Mutating a minibinder against an HMA2 domain-containing protein

The target was an HMA2 domain-containing protein from Treponema sp.

Target sequence: MIITSFIPGRVRLRAKIFTDAELYVRAESIFKNSFGNAIKNYEYNPLNGSILIEYDSTKIPLENLMLRQDFFKKLNYQAEHFSAKNRDVIVTMLDELEKLLKEL

Starting binder sequence: MDEELEEFFEQAGKRMGATEEQYKKAVEIFEKLMKKSDGESDKSLNLLYFILILSRVIEEEKKQ

A model of the two together, with the target as the first chain:
Amino acid sequence: MIITSFIPGRVRLRAKIFTDAELYVRAESIFKNSFGNAIKNYEYNPLNGSILIEYDSTKIPLENLMLRQDFFKKLNYQAEHFSAKNRDVIVTMLDELEKLLKEL
Amino acid sequence: MDEELEEFFEQAGKRMGATEEQYKKAVEIFEKLMKKSDGESDKSLNLLYFILILSRVIEEEKKQ
């Protein structure tokens, strides 16, 4: 994952994983169900895998997310090396992510 | 915190228009939370965490 721009309350991310529309829709669903009250707006570009996120920083559960940084490090590693070879691993990790975020 | 990460955080603080006090507070929060976390993180996640922390620090001061 690459952070391409940011200001307070706004960040743009780019990742190869987001050029896969099915994985993006799954990730978006998980994110909306877990953080829907913290997100003000988002824009998705499937051509380059770019997501713009506008957020209420006071509603992001930073403490809980950082307690699980080992999982997010492993997920980010797989997302940075995204290919047909690891797609099934990423699908499994998204299912794990959903369970993890429901327990927050 | 290593020198490379500190340099990234300083550039992020400037880009976000943080005051010196806001920057120092965000670094303190980041380090405190990192001590409680499991395992190691990577540079892109560390920068994202810091951006989110600093955004919170800046926004909370606006509400006072």
């Amino acid at each position: 994952m690459i952070i391409t721009s940011f200001i307070p309350g706004r960040v743009r991310l780019r990742a190869k994983i987001f050029t896969d529309a099915e994985l993006y829709v799954r990730a978006e669903s998980i994110f909306k169900n877990s953080f829907g009250n913290a997100i003000k707006n988002y824009e998705y570009n499937p051509l380059n895998g770019s997501i713009l996120i506008e957020y209420d920083s006071t509603k992001i559960p930073l403490e809980n997310l950082m307690l699980r940084q080992d999982f997010f490090k492993k997920l980010n590693y797989q997302a940075e090396h995204f290919s047909a070879k690891n797609r099934d691993v990423i699908v499994t990790m998204l299912d794990e992510l959903e369970k993890l975020l429901k327990e927050l | 915190m290593d020198e490379e990460l500190e340099e990234f955080f300083e550039q992020a603080g400037k880009r976000m228009g943080a005051t010196e006090e806001q920057y120092k507070k965000a670094v303190e929060i980041f380090e405190k939370l990192m001590k409680k976390s499991d395992g190691e993180s990577d540079k892109s996640l560390n920068l994202l965490y810091f951006i989110l922390i600093l955004s919170r620090v800046i926004e909370e001061e606006k509400k006072q």

Nothing was tested at the bench, so all structures and effects on binding described here are computed predictions.

The first mutant combined A12V in helix 1 of the binder with S55T and R56V in helix 3. A12 had touched target F6, S55 had hydrogen-bonded to target G9 and S57, and R56 had formed a salt bridge with target E63. The set was predicted to be neutral and was not kept. V12 stayed on F6, T55 hydrogen-bonded to target Y55, and V56 lost the salt bridge, so gains and losses may have cancelled.

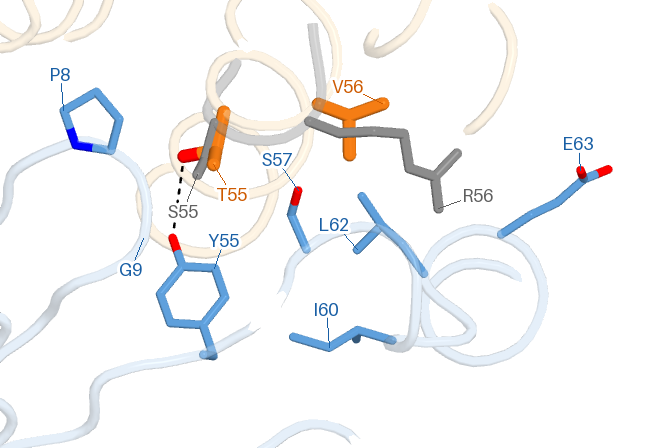
S55T and R56V near target G9, Y55, S57 and E63, with old side chains gray, new ones orange and target residues blue. Dashes in these pictures mark polar contacts in a single prediction; only those that persist from model to model count as bonds in the text.

Next came R15I, E40R and E59R. R15 had rested on target F6, E40 in the loop between helices 2 and 3 had paired with target K73, and E59 had grazed target S57 and T58. The prediction was deleterious. I15 still met F6 and R59 leaned on T58, but R40 held K73 only through a backbone hydrogen bond. Placing a positive charge near that lysine may have contributed.

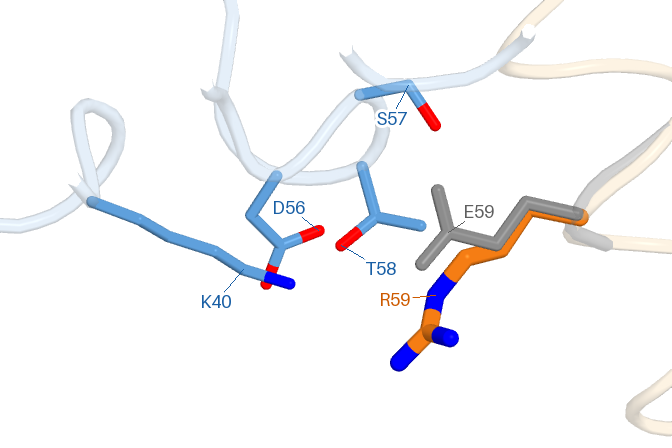
E59R beside target D56, S57 and T58.

M16L, E40D and Y49W altered the residues that had met target F6, I7 and P8 (M16), K73 (E40), and M66 and Q69 (Y49, in helix 3). Together they were predicted to be neutral and were set aside. L16 kept the same partners, and the larger W49 also reached target L65 and F72. The shorter D40 lost its salt bridge, possibly offsetting the extra packing.

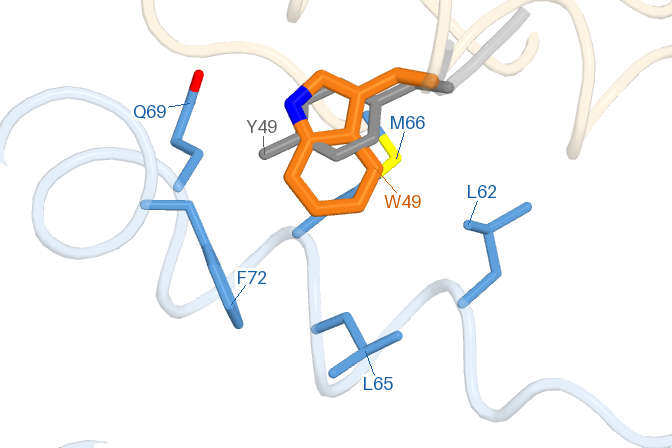
Y49W among target L65, M66, Q69 and F72.

A12V was then paired with D38E. A12 had sat on target F6, and D38 in the loop had hydrogen-bonded to the backbone of target L67, Q69 and D70. This too was predicted to be neutral. V12 remained on F6, while E38 only brushed Q69 and D70, suggesting that the aspartate's bonds contributed little.

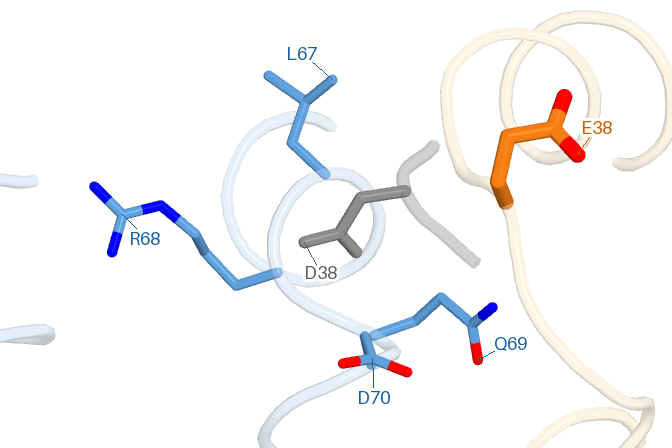
D38E beside target L67, R68, Q69 and D70.

Another mutant joined A12I, at the contact with target F6, to Y49W, where tyrosine had covered target M66 and Q69. The pair was predicted to be beneficial and became the working design. I12 lay against F6, and W49 again extended to target L65 and F72. Both probably buried more hydrophobic surface, though neither was tested alone.

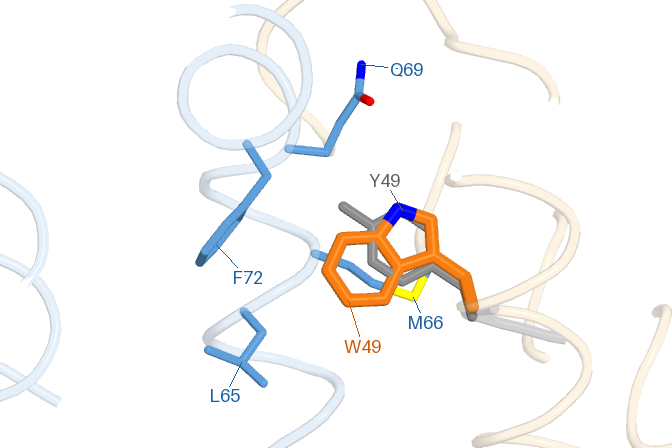
Y49W with target L65, M66, Q69 and F72.

R56F and I58M followed in helix 3. R56 had touched target S57 and L62 and paired with E63, while I58 had rested on target P8. The change was predicted to be deleterious. M58 kept P8, but F56 met only target S57 and T58. An aromatic ring may suit this partly polar site poorly, although the lost salt bridge cannot be the whole explanation, since the R56V mutant had also lacked it.

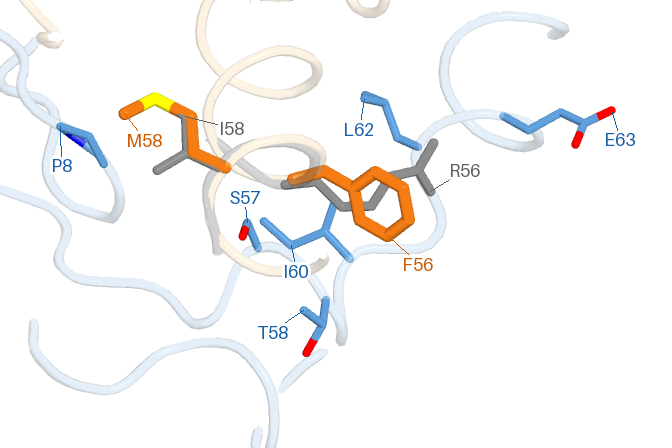
R56F and I58M near target P8, S57, T58, L62 and E63.

D42S, L47V and I58A shortened three side chains. D42 in the loop had lain against target K73, L47 had grazed target I3, and I58 had touched target P8. A deleterious effect was predicted. V47 settled on I3, but S42 only skimmed target N76 and A58 had no lasting partner. Reduced coverage at 42 or 58 was a possible cause.

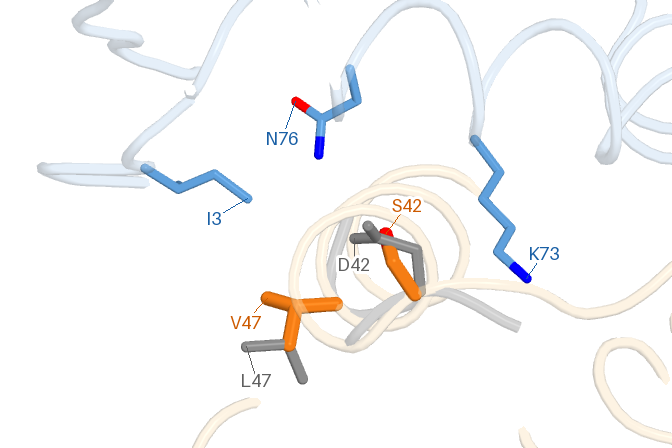
D42S and L47V near target I3, K73 and N76.

D38K and L47K introduced lysines where D38 had bonded to the backbone of target Q69 and D70 and L47 had hardly reached target I3. The mutant was predicted to be neutral and was not adopted. K38 made no persistent contact and K47 remained marginal. As with D38E, the aspartate appeared dispensable, and position 47 seemed peripheral.

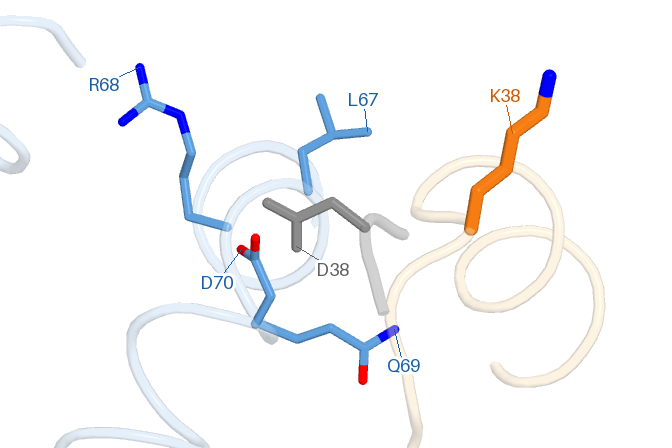
D38K beside target L67, R68, Q69 and D70.

L48M and L52F replaced helix 3 leucines that had touched target M1 (L48) and target Y55 and L62 (L52). With a neutral prediction, the working design stood. M48 shifted to target I3, and F52 kept the leucine's partners. These sites apparently accepted other hydrophobic shapes without profiting from them.

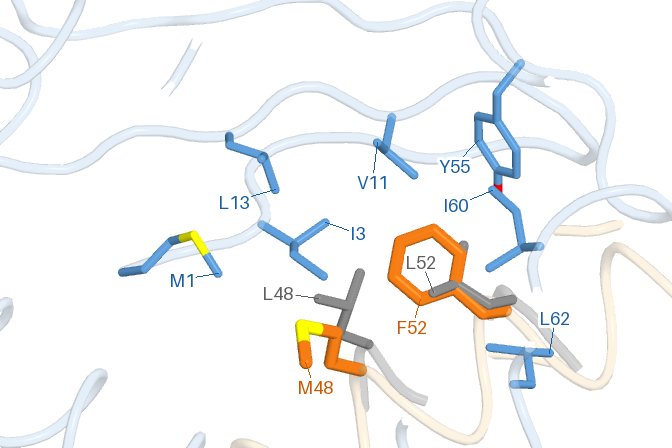
L48M and L52F among target M1, I3, Y55 and L62.

L33I in helix 2 was tried with I53V and S55R. L33 had lain on target E63 and M66, I53 on target L62 and M66, and S55 had hydrogen-bonded to target G9 and S57. The combination was predicted to be strongly deleterious. I33 and V53 retained their partners, whereas R55 pressed on target P8 and G9 without the serine's bonds. Arginine was probably too long for this small polar site.

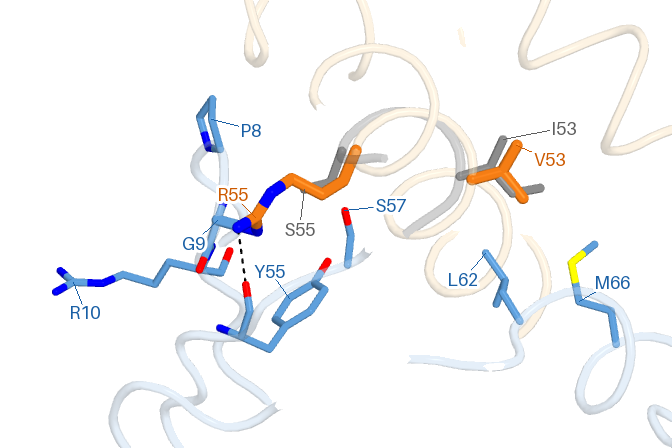
S55R and I53V near target P8, G9, S57, L62 and M66.

The next mutant carried S41G, S55D and K63R. S41 in the loop had skimmed target Q69 and K73, S55 had bonded to target G9 and S57, and K63 in helix 3 had engaged target D56 and T58. Predicted to be beneficial, all three entered the working design. G41 made a backbone hydrogen bond to Q69, D55 kept the serine's bonds and added one to target Y55, and R63 preserved the lysine's contacts. A short carboxylate can accept hydrogen bonds from several directions, which may have helped alongside the more flexible loop.

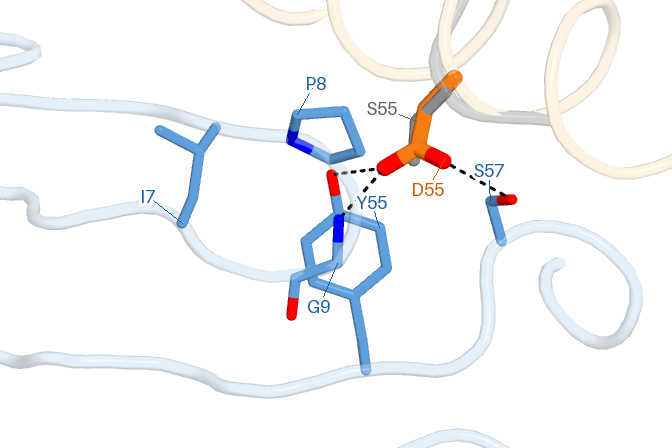
S55D among target P8, G9, Y55 and S57.

S37M, L48M and W49Y were then combined. S37 in the loop had hydrogen-bonded to target Q69, L48 had touched target M1, and W49 had spanned target L65, M66 and F72 while bonding to Q69. The predicted effect was strongly deleterious. M37 lay on M66 and Q69, M48 moved to target I3 and L13, and Y49 no longer reached L65 or F72. Since L48M had been tolerated earlier, the smaller ring at 49 or the added bulk at 37 seemed likelier causes.

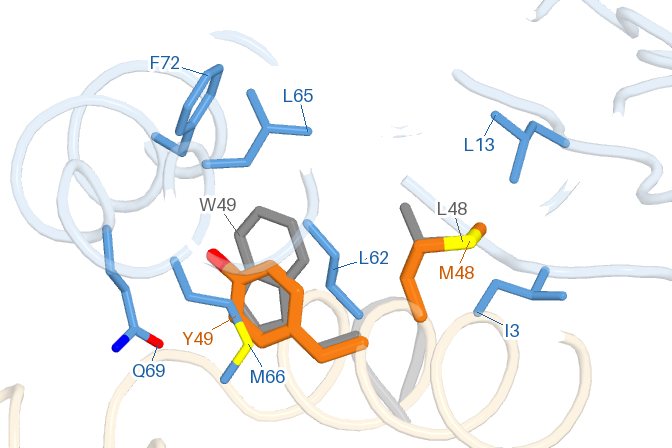
W49Y and L48M near target I3, L13, L65, M66 and F72.

In the E40M and R56G mutant, the replaced E40 had made a backbone hydrogen bond with target K73, and R56 had covered target S57, T58 and L62 and paired with E63. It was predicted to be deleterious. M40 kept the backbone bond, but G56 scarcely met S57, and binder R63 lost its salt bridge to target D56. Glycine probably both uncovered this surface and loosened the helix.

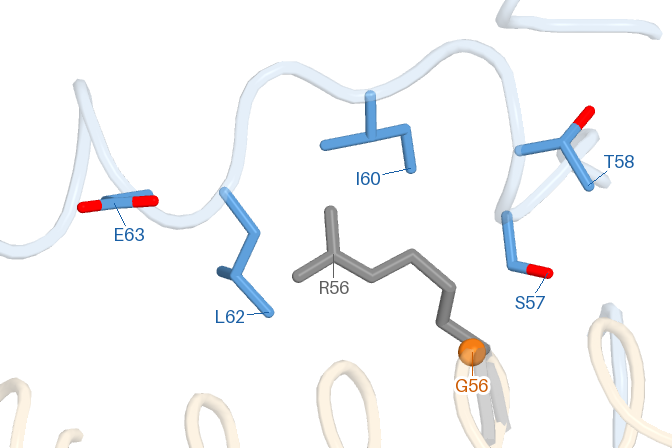
R56G beside target S57, T58, L62 and E63.

M16F and S37A changed the helix 1 contact with target F6 and P8 and the loop residue that bonded to target Q69. The pair was predicted to be neutral and was left behind. F16 added target I7 and A37 touched target L67, while binder D38 lost its bonds to Q69 and D70. Modest packing gains may have balanced the polar losses.

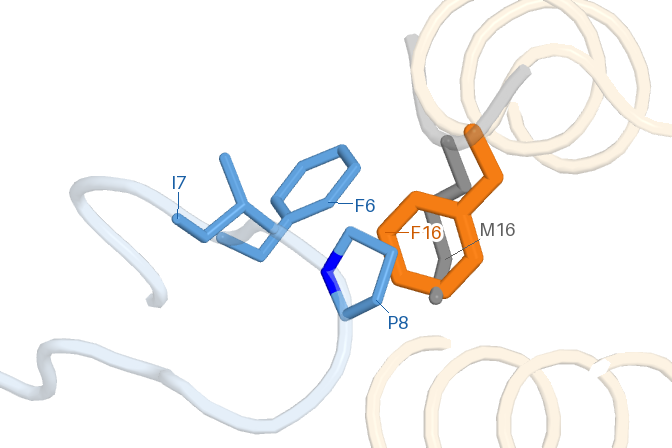
M16F against target F6, I7 and P8.

L47E and L48R put charges where leucines had grazed target I3 and rested on target M1, respectively. This was predicted to be strongly deleterious. E47 found no stable partner. R48 lay on M1 and I3 and bonded to the M1 backbone and target N76, while binder D42 and S44 lost their bonds to N76. The arginine may have displaced them while partly burying its charge on a hydrophobic patch.

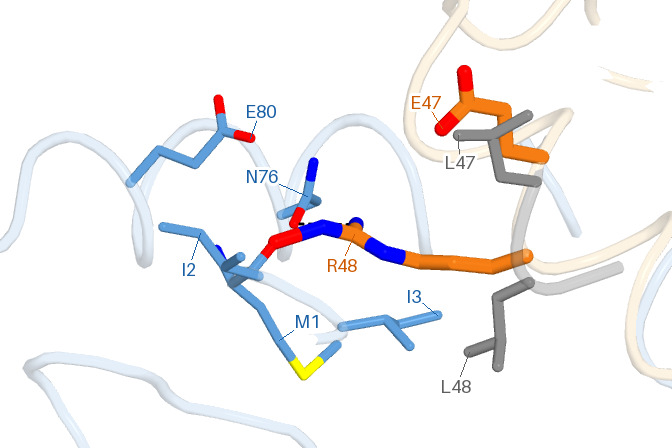
L47E and L48R near target M1, I3, N76 and E80.

K36F in helix 2 accompanied D42Q. K36 had just reached target L67, and D42 had hydrogen-bonded to target N76 close to the like-charged E80. The model predicted a deleterious effect. Q42 kept N76 and added target K73 and Y77, but F36 had no consistent contact, and binder F30 left target M66. An exposed ring or a rearranged loop could have outweighed the new contacts.

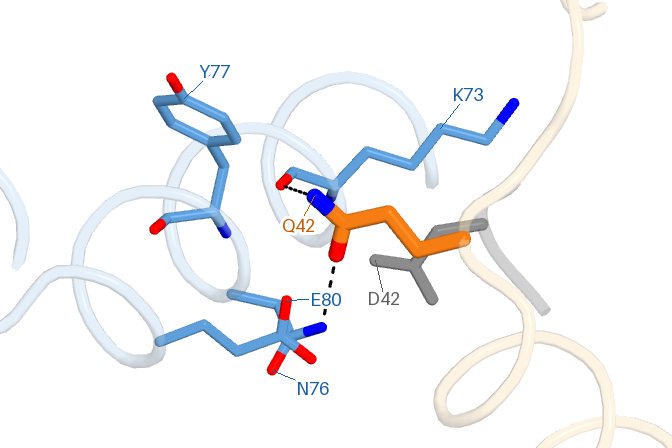
D42Q among target K73, N76, Y77 and E80.

L33V and I53F altered two residues that had shared target M66, with L33 also touching target E63. They were predicted to be beneficial and were carried into the working design. V33 held both partners, F53 spread across target L62, E63 and M66, and binder M34 also packed against M66. The smaller valine may have made room for a ring that covered this helix more fully.

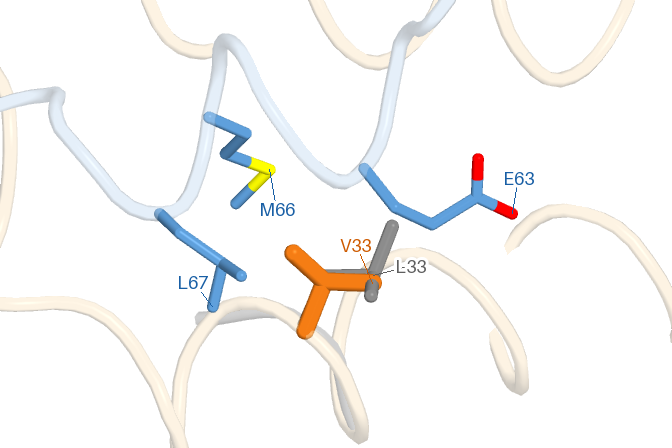
L33V beside target E63, M66 and L67.

I12L, D55M and E60H came next. I12 had touched target F6, D55 had hydrogen-bonded to target G9, Y55 and S57, and E60 in helix 3 had grazed target T58. A strongly deleterious effect was predicted. L12 stayed on F6, H60 had no steady partner, and M55 lay on target F6, I7 and P8 with none of the aspartate's bonds. As with S55R, a long side chain seemed unable to satisfy this polar site.

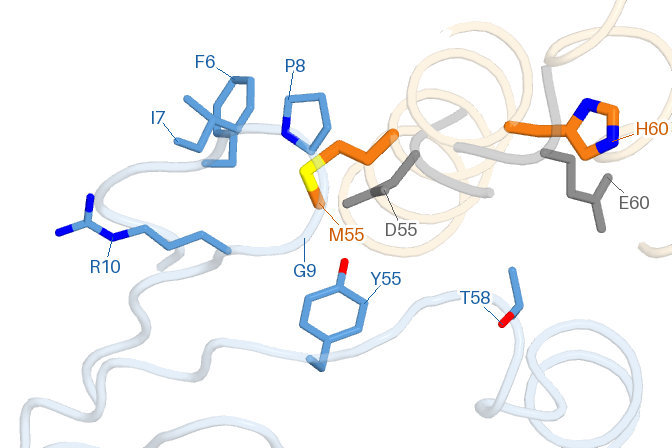
D55M and E60H near target F6, P8, G9, Y55 and T58.

M34Y, E40V and I51L replaced residues that had covered target M66 and Q69 (M34, in helix 2), brushed Q69 (E40), and bridged target I3 and F6 (I51, in helix 3). The mutant was predicted to be strongly deleterious. V40 made a backbone bond to target K73, but Y34 lost Q69, L51 lost I3, and binder I12 and R15 both came away from F6. Disrupted packing around F6 was a plausible cause, although no single mutation could be blamed.

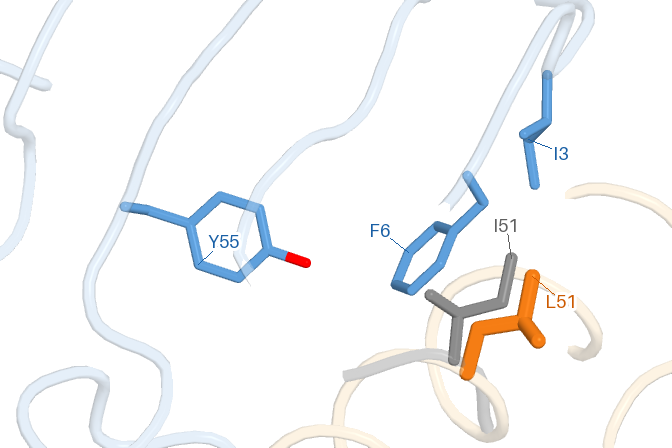
I51L among target I3, F6 and Y55.

The best design overall carried A12I, L33V, S41G, Y49W, I53F, S55D and K63R. It was predicted to bind far better than the starting binder, with a confidently modelled interface.

Final binder sequence: MDEELEEFFEQIGKRMGATEEQYKKAVEIFEKVMKKSDGEGDKSLNLLWFILFLDRVIEEEKRQ

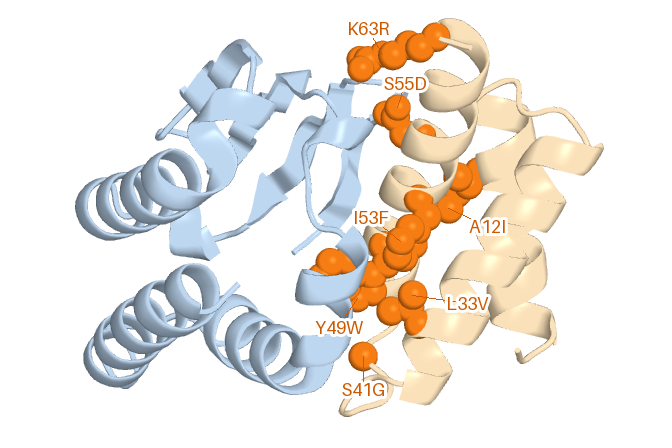
The final complex, with the target pale blue, the binder pale orange and side chains that differ from the start as orange spheres.

Because mutations were always tested in groups, preferences at single positions remained inferences. The predictions favored broad hydrophobic coverage of target L62, L65, M66 and F72, supplied by binder W49 and F53 with support from F30, V33, M34, L45 and L52. On target M1, I3, F6 and P8, they favored nonpolar side chains at binder positions 12, 16, 48 and 51, with some latitude in shape at 16 and 48.

Among polar contacts, the predictions favored a short hydrogen-bonding residue at binder position 55, with aspartate in the best design, facing target G9, Y55 and S57. Binder R56 and R63 complemented target E63 and D56, and a loop containing G41 and D42 met target Q69, K73 and N76. Binder positions 38 and 47 tolerated some substitution. The predictions argued against long side chains at 55, a buried charge at 48, glycine or phenylalanine at 56, and giving up tryptophan at 49.